The binder, a nanobody, covers a patch of strands and adjoining loops on an Ig-like domain-containing protein from Chelicerata. The surface mixes hydrophobic and aromatic side chains with charged ones.

Target sequence: MNLPCDIQSTIPDDEVYLVLWYKDEIAMPIYSLDARRGKLGQARHASSEELTGRSFFSAKEHPAVLQIDRISLDDEGIYRCRVDFKKARTRHSAILVTVVGK

Starting nanobody: QVQLVQSGGGLVQAGGSLRLSCAASVRLSSLLLMGWYRQAPGKQRELVADINDEGSPLYADSGKGRFTISRDNAKNTVYLQMNRLKPEDTAVYYCHALPKRDLFSNAWGQGTQVTVSS

The predicted pose of the binder on its target:
Amino acid sequence: MNLPCDIQSTIPDDEVYLVLWYKDEIAMPIYSLDARRGKLGQARHASSEELTGRSFFSAKEHPAVLQIDRISLDDEGIYRCRVDFKKARTRHSAILVTVVGK
Amino acid sequence: QVQLVQSGGGLVQAGGSLRLSCAASVRLSSLLLMGWYRQAPGKQRELVADINDEGSPLYADSGKGRFTISRDNAKNTVYLQMNRLKPEDTAVYYCHALPKRDLFSNAWGQGTQVTVSS
């Protein structure tokens, strides 16, 4: 499953500061990309225990993508992407995921 | 462990204003995000507003244009100014924080009742 998130700033010479992914209304993030200490290529990635070993946020693509493997019904819900920039206003977006079984 | 102590809230008539406060047991510079969630009876807890460690706010649509979040680093306190309150703003309001060291270790305040009468 690939969840898109646009991490391009509308302001020239701006940089991504932080990307946080949330599921539903849960306040604890499920995935983080932390670029606070460096460039996007040096950013630190972390995932919740539920996503450990089966998730990765790829910033190489346009738009950027949170990849989640081995999908189950428990992965259904609303996924929210929050992007903090160094200059631009925080961007957020939401994606509804439904898992269809056979 | 980060401890959050809330103050403010109470009963107010529609159109009124309230300011919520949340004091952290640590310097705000050690927190990535601090903000407010609310929970009405029978509903899930929802984001109201938060503010990052550089002072950039994010507002949920429900309070956009009416609510203002701010920080006072000297007092280790975050404020939520709520103006033009409506009966649908009635809820328990919870302060929330994410530490910089561990984004998967979050802290909650004790909750503050806000009641808006028509």

Numbering runs sequentially along each chain, with no antibody scheme. All structures and outcomes here are computed predictions, and none has been confirmed by experiment.

At the start, the binder's CDR2 meets target Tyr17, Arg82 and Asp84, while CDR1 touches Leu18, Arg36 and Arg82. CDR3 reaches target Arg36 and the stretches from Ala27 to Ile30 and Ala46 to Ser48. The binder's framework residues Tyr37 and Trp108 rest on target Ala27. This design is the first baseline.

## Trial 1: L33I and K100R

With L33I and K100R in place, the binder is predicted to bind the target better. In CDR1, Ile33 packs against target Arg82 as leucine did. In CDR3, Arg100 still leans on target Arg36, but it loses the backbone hydrogen bond that Lys100 made and brings like charges close together. These contacts don't explain the gain, and neither mutation can be credited from this trial alone. Both enter the baseline.

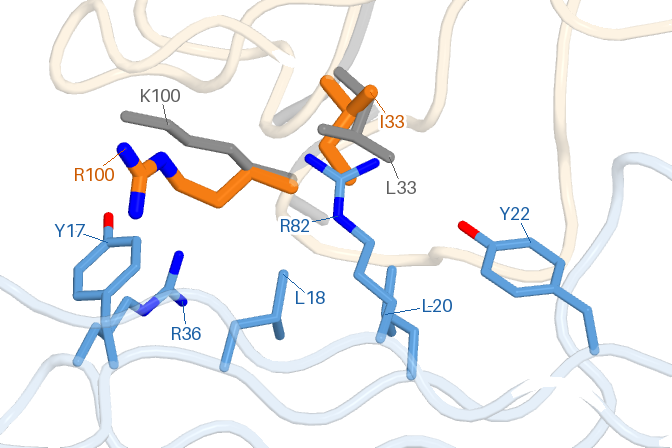
L33I and K100R, with old side chains in gray, new ones in orange and target residues, including Arg36 and Arg82, in blue. In every panel, a dashed line is a polar contact in that particular model; the discussion ignores those that don't recur across predictions.

## Trial 2: D50F

Checked in silico, D50F looks like a large downgrade. Asp50 in CDR2 forms a salt bridge with target Arg82, which phenylalanine cannot do, and the variant has no reliable predicted pose. Lost charge pairing and added bulk could both contribute. Asp50 stays.

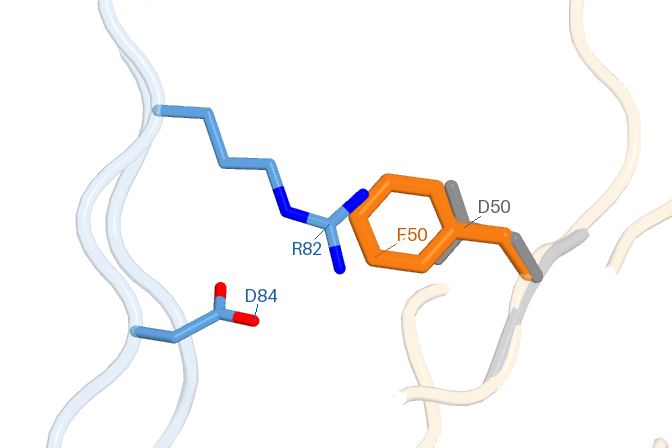
D50F laid onto the earlier pose, beside target Arg82 and Asp84.

## Trial 3: L103N

Following L103N, the target is predicted to be bound far worse than by the baseline. Leu103 in CDR3 only grazes target Leu20, Met28, Pro29 and Ser32, yet with asparagine the complex cannot be modelled confidently. Such light contact hardly accounts for the loss. Leucine may shelter this mostly hydrophobic patch or help shape its own loop, and it is retained.

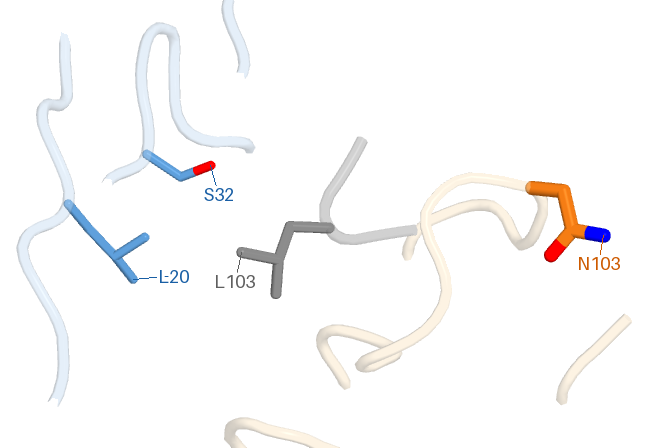
L103N laid onto the earlier pose, near target Leu20 and Ser32.

## Trial 4: N52R and L98F

With N52R and L98F, the binder is predicted to fall far short of the baseline. Asn52 in CDR2 hydrogen-bonds to target Asp84, and Leu98 in CDR3 packs on target Pro29. No convincing pose emerges after the change. Arginine could in principle pair with an aspartate, but both replacements are larger and either might crowd the interface. Neither is kept.

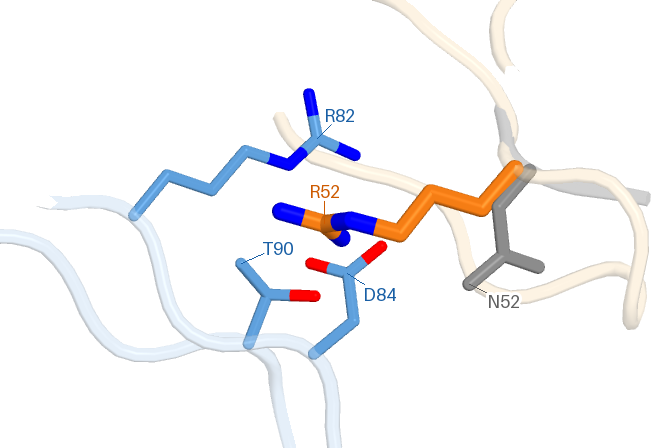
N52R laid onto the earlier pose, with target Arg82, Asp84 and Thr90.

## Trial 5: D53S and E54N

With D53S and E54N in CDR2, the expected binding is much weaker. Asp53 both hydrogen-bonds to and packs against target Tyr17, whereas Ser53 finds no stable contact. Asn54 lies against that tyrosine much as Glu54 did. The pose shifts, and binder Leu58 leaves target Thr90. The lost hold on Tyr17 is a plausible cause, though the mutations aren't separated. The baseline stands.

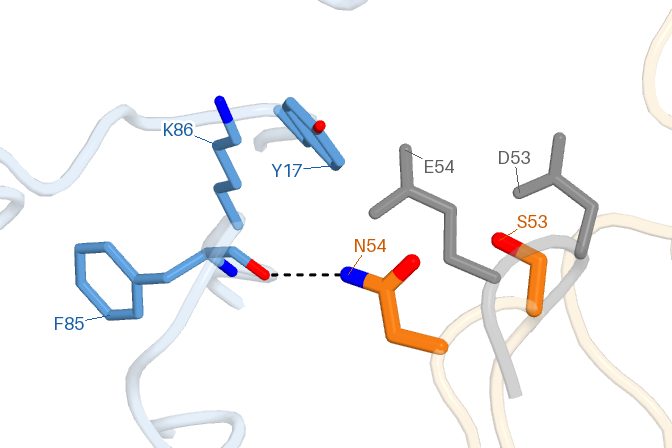
D53S and E54N near target Tyr17, Phe85 and Lys86.

## Trial 6: L58K and H96F

In the calculation, L58K with H96F comes out as a major step down. Leu58 in CDR2 packs on target Arg82 and Thr90, and His96 in CDR3 on target Ala27. The variant's placement is too uncertain to read new contacts. Lysine would put a positive charge beside Arg82, and phenylalanine removes histidine's polar groups, so either could be responsible. Both are dropped.

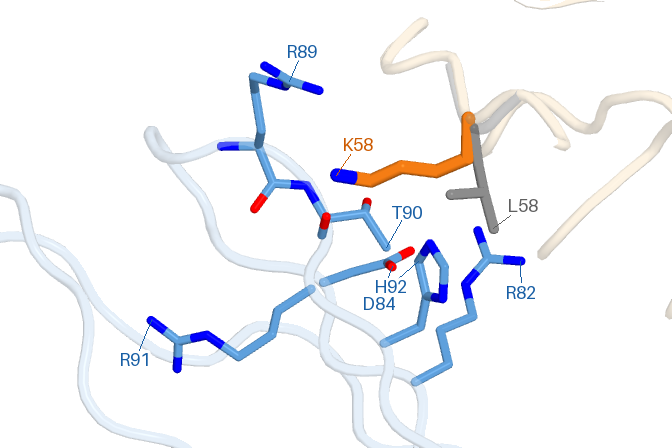
L58K laid onto the earlier pose, with target Arg82, Thr90 and His92 among its neighbors.

## Trial 7: D50E and L58Q

After D50E and L58Q, predicted binding is far poorer than the baseline's, again without a dependable pose. Glutamate keeps the charge that Asp50 offers target Arg82, but carries it one carbon farther out. Glutamine makes binder position 58 polar where leucine packed on target Arg82 and Thr90. Keeping the charge is not enough in this pair, although the fault could lie with the glutamine. Neither goes forward.

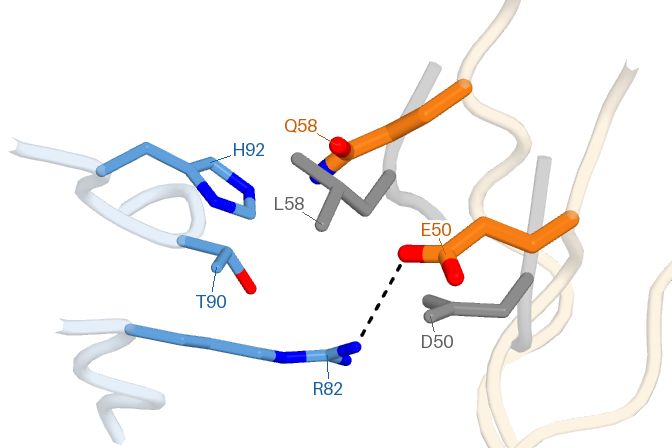
D50E and L58Q with target Arg82, Thr90 and His92.

## Trial 8: D53L and L98I

Carrying D53L and L98I, the binder underperforms the baseline in the prediction. Leu53 gives up aspartate's hydrogen bond to target Tyr17 and packs on target Arg36 instead. Ile98 preserves the contact with target Pro29, while binder Phe104 loses target Met28. As in trial 5, the result is consistent with a useful bond from Asp53, without proving it. The baseline is unchanged.

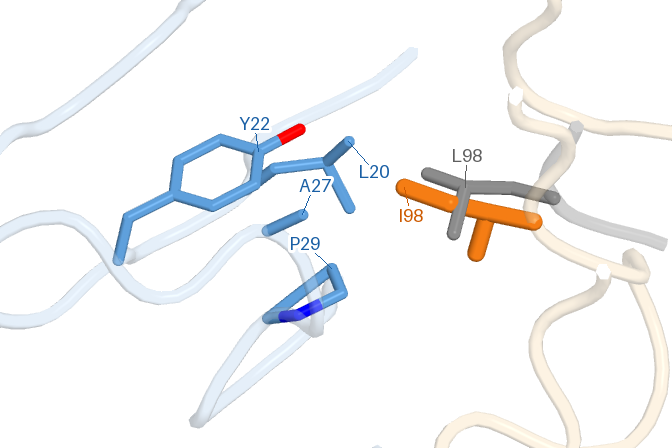
L98I with target Leu20, Tyr22, Ala27 and Pro29.

## Trial 9: R100G

With R100G, the binder is predicted to hold the target much less well. Glycine removes the like-charge pairing with target Arg36, but also all the side-chain packing there, and no trustworthy pose remains. The packing may be worth more than the repulsion costs, or glycine may make CDR3 too flexible. Arg100 stays.

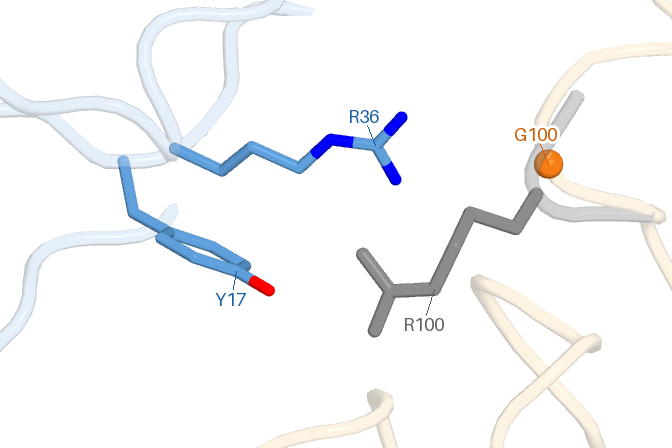
R100G laid onto the earlier pose, near target Tyr17 and Arg36.

## Trial 10: H96Y and F104Y

Modelled together, H96Y and F104Y look like a downgrade. Tyr96 makes no lasting target contact where histidine touched Ala27. Phe104 in CDR3 spans target Met28 to Ile30 and Ala46 to Ser48, but Tyr104 moves to Ser48 and Glu49 and hydrogen-bonds to target Thr52.

The pose shifts, with binder Leu32 gaining target Asp34 and binder Ile33 gaining target Leu18 and Leu20. These additions apparently don't repay the lost packing, and both mutations are discarded.

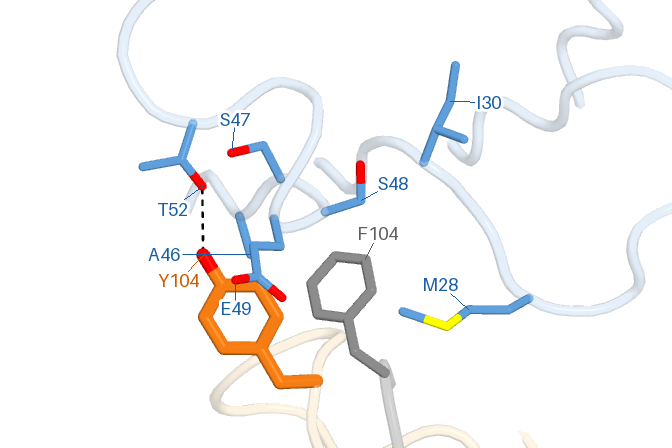
F104Y with target Met28, Ile30, Ser48, Glu49 and Thr52.

## Trial 11: N52L and R100Q

Following N52L and R100Q, the target is expected to be bound less well than by the baseline. Leu52 touches target Asp84 but cannot hydrogen-bond as asparagine did. Gln100 trades packing and like-charge proximity for a hydrogen bond to target Arg36, and binder Ile33 loses target Arg82. A greasy side chain against a carboxylate could be the cost, as could reduced packing at position 100. Neither is adopted.

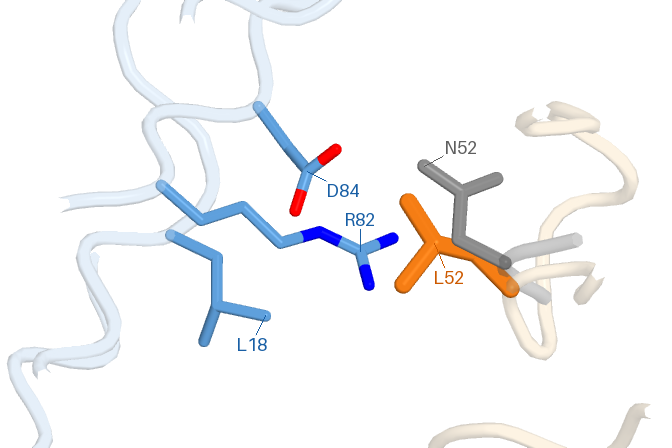
N52L with target Leu18, Arg82 and Asp84.

## Trial 12: L103D

With L103D, the binder's computed performance is far below the baseline's. Leucine's light touch on target Leu20, Met28, Pro29 and Ser32 gives way to an uncertain pose. Asparagine and aspartate have now each been tried alone with similar results, which suggests that the trouble is polarity or loss of leucine's shape more than charge itself. Leu103 remains.

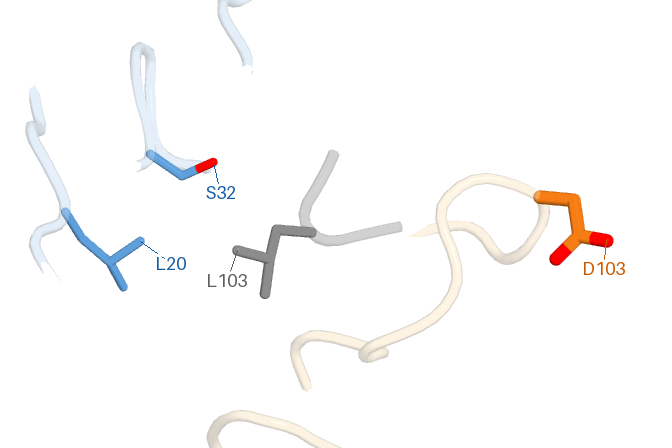
L103D laid onto the earlier pose, near target Leu20 and Ser32.

## Trial 13: E54R

With E54R, predicted binding is stronger. Glu54 packed only on target Tyr17. Arg54 keeps that contact, packs on target Lys86 and hydrogen-bonds to its backbone. Arginine beside lysine sounds unfavorable, but a long side chain can pack through its stem and offer its tip to a backbone carbonyl.

Elsewhere, binder Ser56 gains a hydrogen bond to target Thr90, while binder Leu32 packs on target Arg36 and binder Arg100 makes a backbone hydrogen bond with it. The benefit may therefore be spread across the interface. E54R joins the baseline.

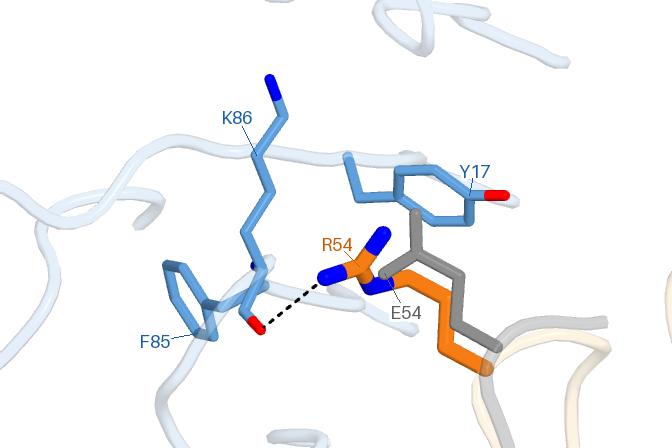
E54R with target Tyr17, Phe85 and Lys86.

## Trial 14: I33L

Tested computationally, the reversion I33L looks like a step backward. Leu33 keeps target Arg82 and adds target Leu20, and binder Leu58 picks up Arg82 too. However, the contacts just gained by binder Leu32, Ser56 and Arg100 all disappear. This isolates a preference for isoleucine in the current background, perhaps because its branching near the backbone sets CDR1 in a more suitable shape. Ile33 stays.

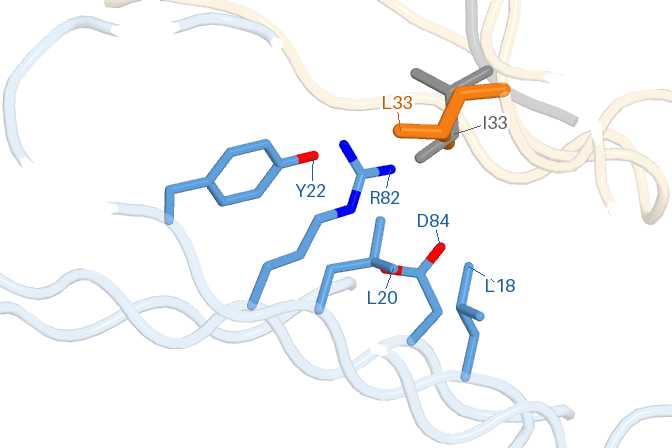
I33L with target Leu18, Leu20, Tyr22, Arg82 and Asp84.

## Trial 15: L32A and R100W

After L32A and R100W, the target is predicted to be bound better than by the baseline. Leu32 in CDR1 packed on target Leu18 and Arg36, whereas Ala32 only brushes Leu18. Trp100 loses the backbone hydrogen bond to Arg36, but removes the like-charge pairing and spreads across target Tyr17, Leu18, Asp34 and Arg36. A flat ring suits an arginine neighbor, and alanine may make room for it, though their separate effects are unknown.

Binder Asn52 gains hydrogen bonds to target Tyr17 and Thr90 and packs on Asp84. Meanwhile, binder Asp53 stops packing on Tyr17, Arg54 loses its bond to the Lys86 backbone, and Leu58 leaves Thr90. Both mutations enter the baseline.

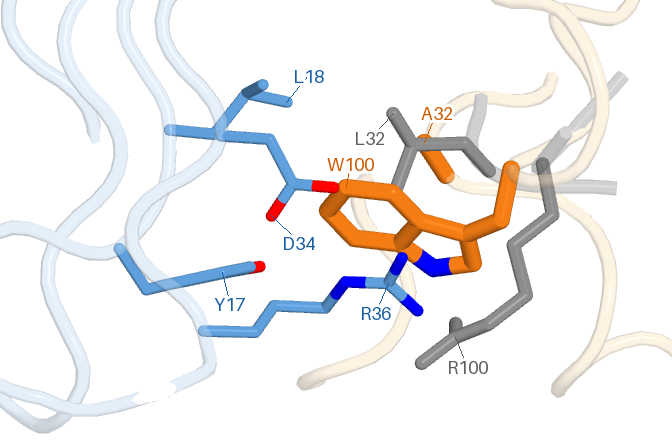
L32A and R100W with target Tyr17, Leu18, Asp34 and Arg36.

## Trial 16: N106L

With N106L, the binder roughly matches the baseline in the prediction. Asn106 in CDR3 packs on target Met28. Leucine keeps that contact and adds target Ala27, but binder His96 loses Ala27, so the exchange may simply cancel out. Asn106 is kept.

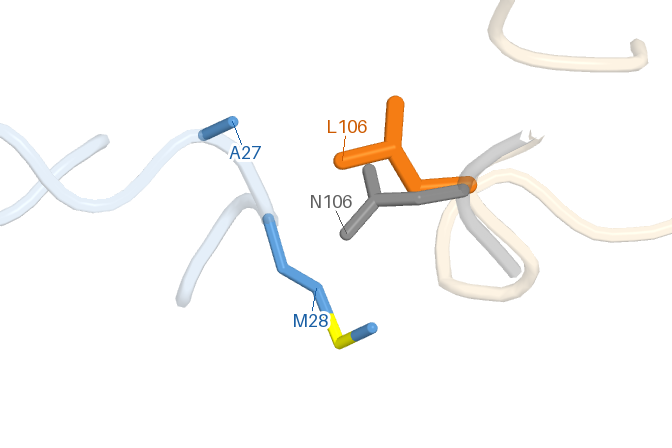
N106L with target Ala27 and Met28.

## What the target wants

The best design comes from trial 15 and differs from the start by L32A, L33I, E54R and K100W. Its interface is confidently modelled, and its predicted binding is far better than the starting nanobody's.

Final sequence: QVQLVQSGGGLVQAGGSLRLSCAASVRLSSLAIMGWYRQAPGKQRELVADINDRGSPLYADSGKGRFTISRDNAKNTVYLQMNRLKPEDTAVYYCHALPWRDLFSNAWGQGTQVTVSS

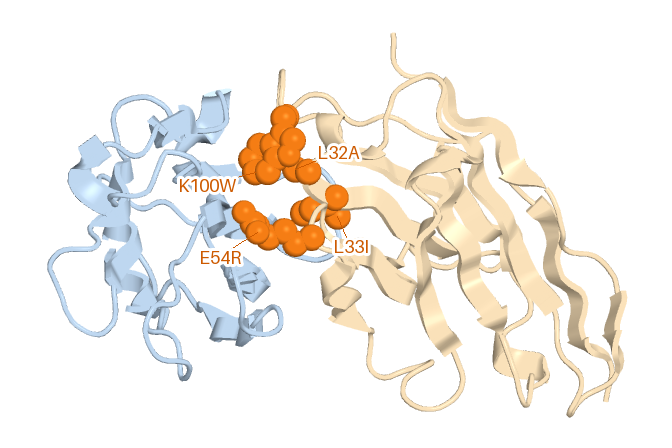
The whole final complex, with the target in pale blue, the binder in pale orange and the side chains changed from the start as orange spheres.

The predictions favor a polar CDR2 core: Asp50 paired with target Arg82, Asn52 bonding to target Tyr17, Asp84 and Thr90, and Asp53 bonding to Tyr17. Around it, they favor a long Arg54 reaching target Lys86, Ile33 against Arg82 and a hydrophobic Leu58, which ends up on target His92.

In CDR3, they favor broad packing and hydrophobic side chains. Trp100, paired with a small Ala32, covers target Tyr17, Leu18, Asp34 and Arg36. Phe104 spans target Pro29 to Ser32 and Ala46 to Ser48, Leu98 rests on Pro29, and Leu103 matters despite its slight contact. Binder Tyr37, His96 and Trp108 surround target Ala27, while position 106 accepts asparagine or leucine.

The clearest things to avoid, by these predictions, are phenylalanine at binder position 50, glycine at 100, and asparagine or aspartate at 103. Replacements at 52, 53, 58, 96, 98 and 104 also fare worse, but they come only in pairs, so those warnings are less certain.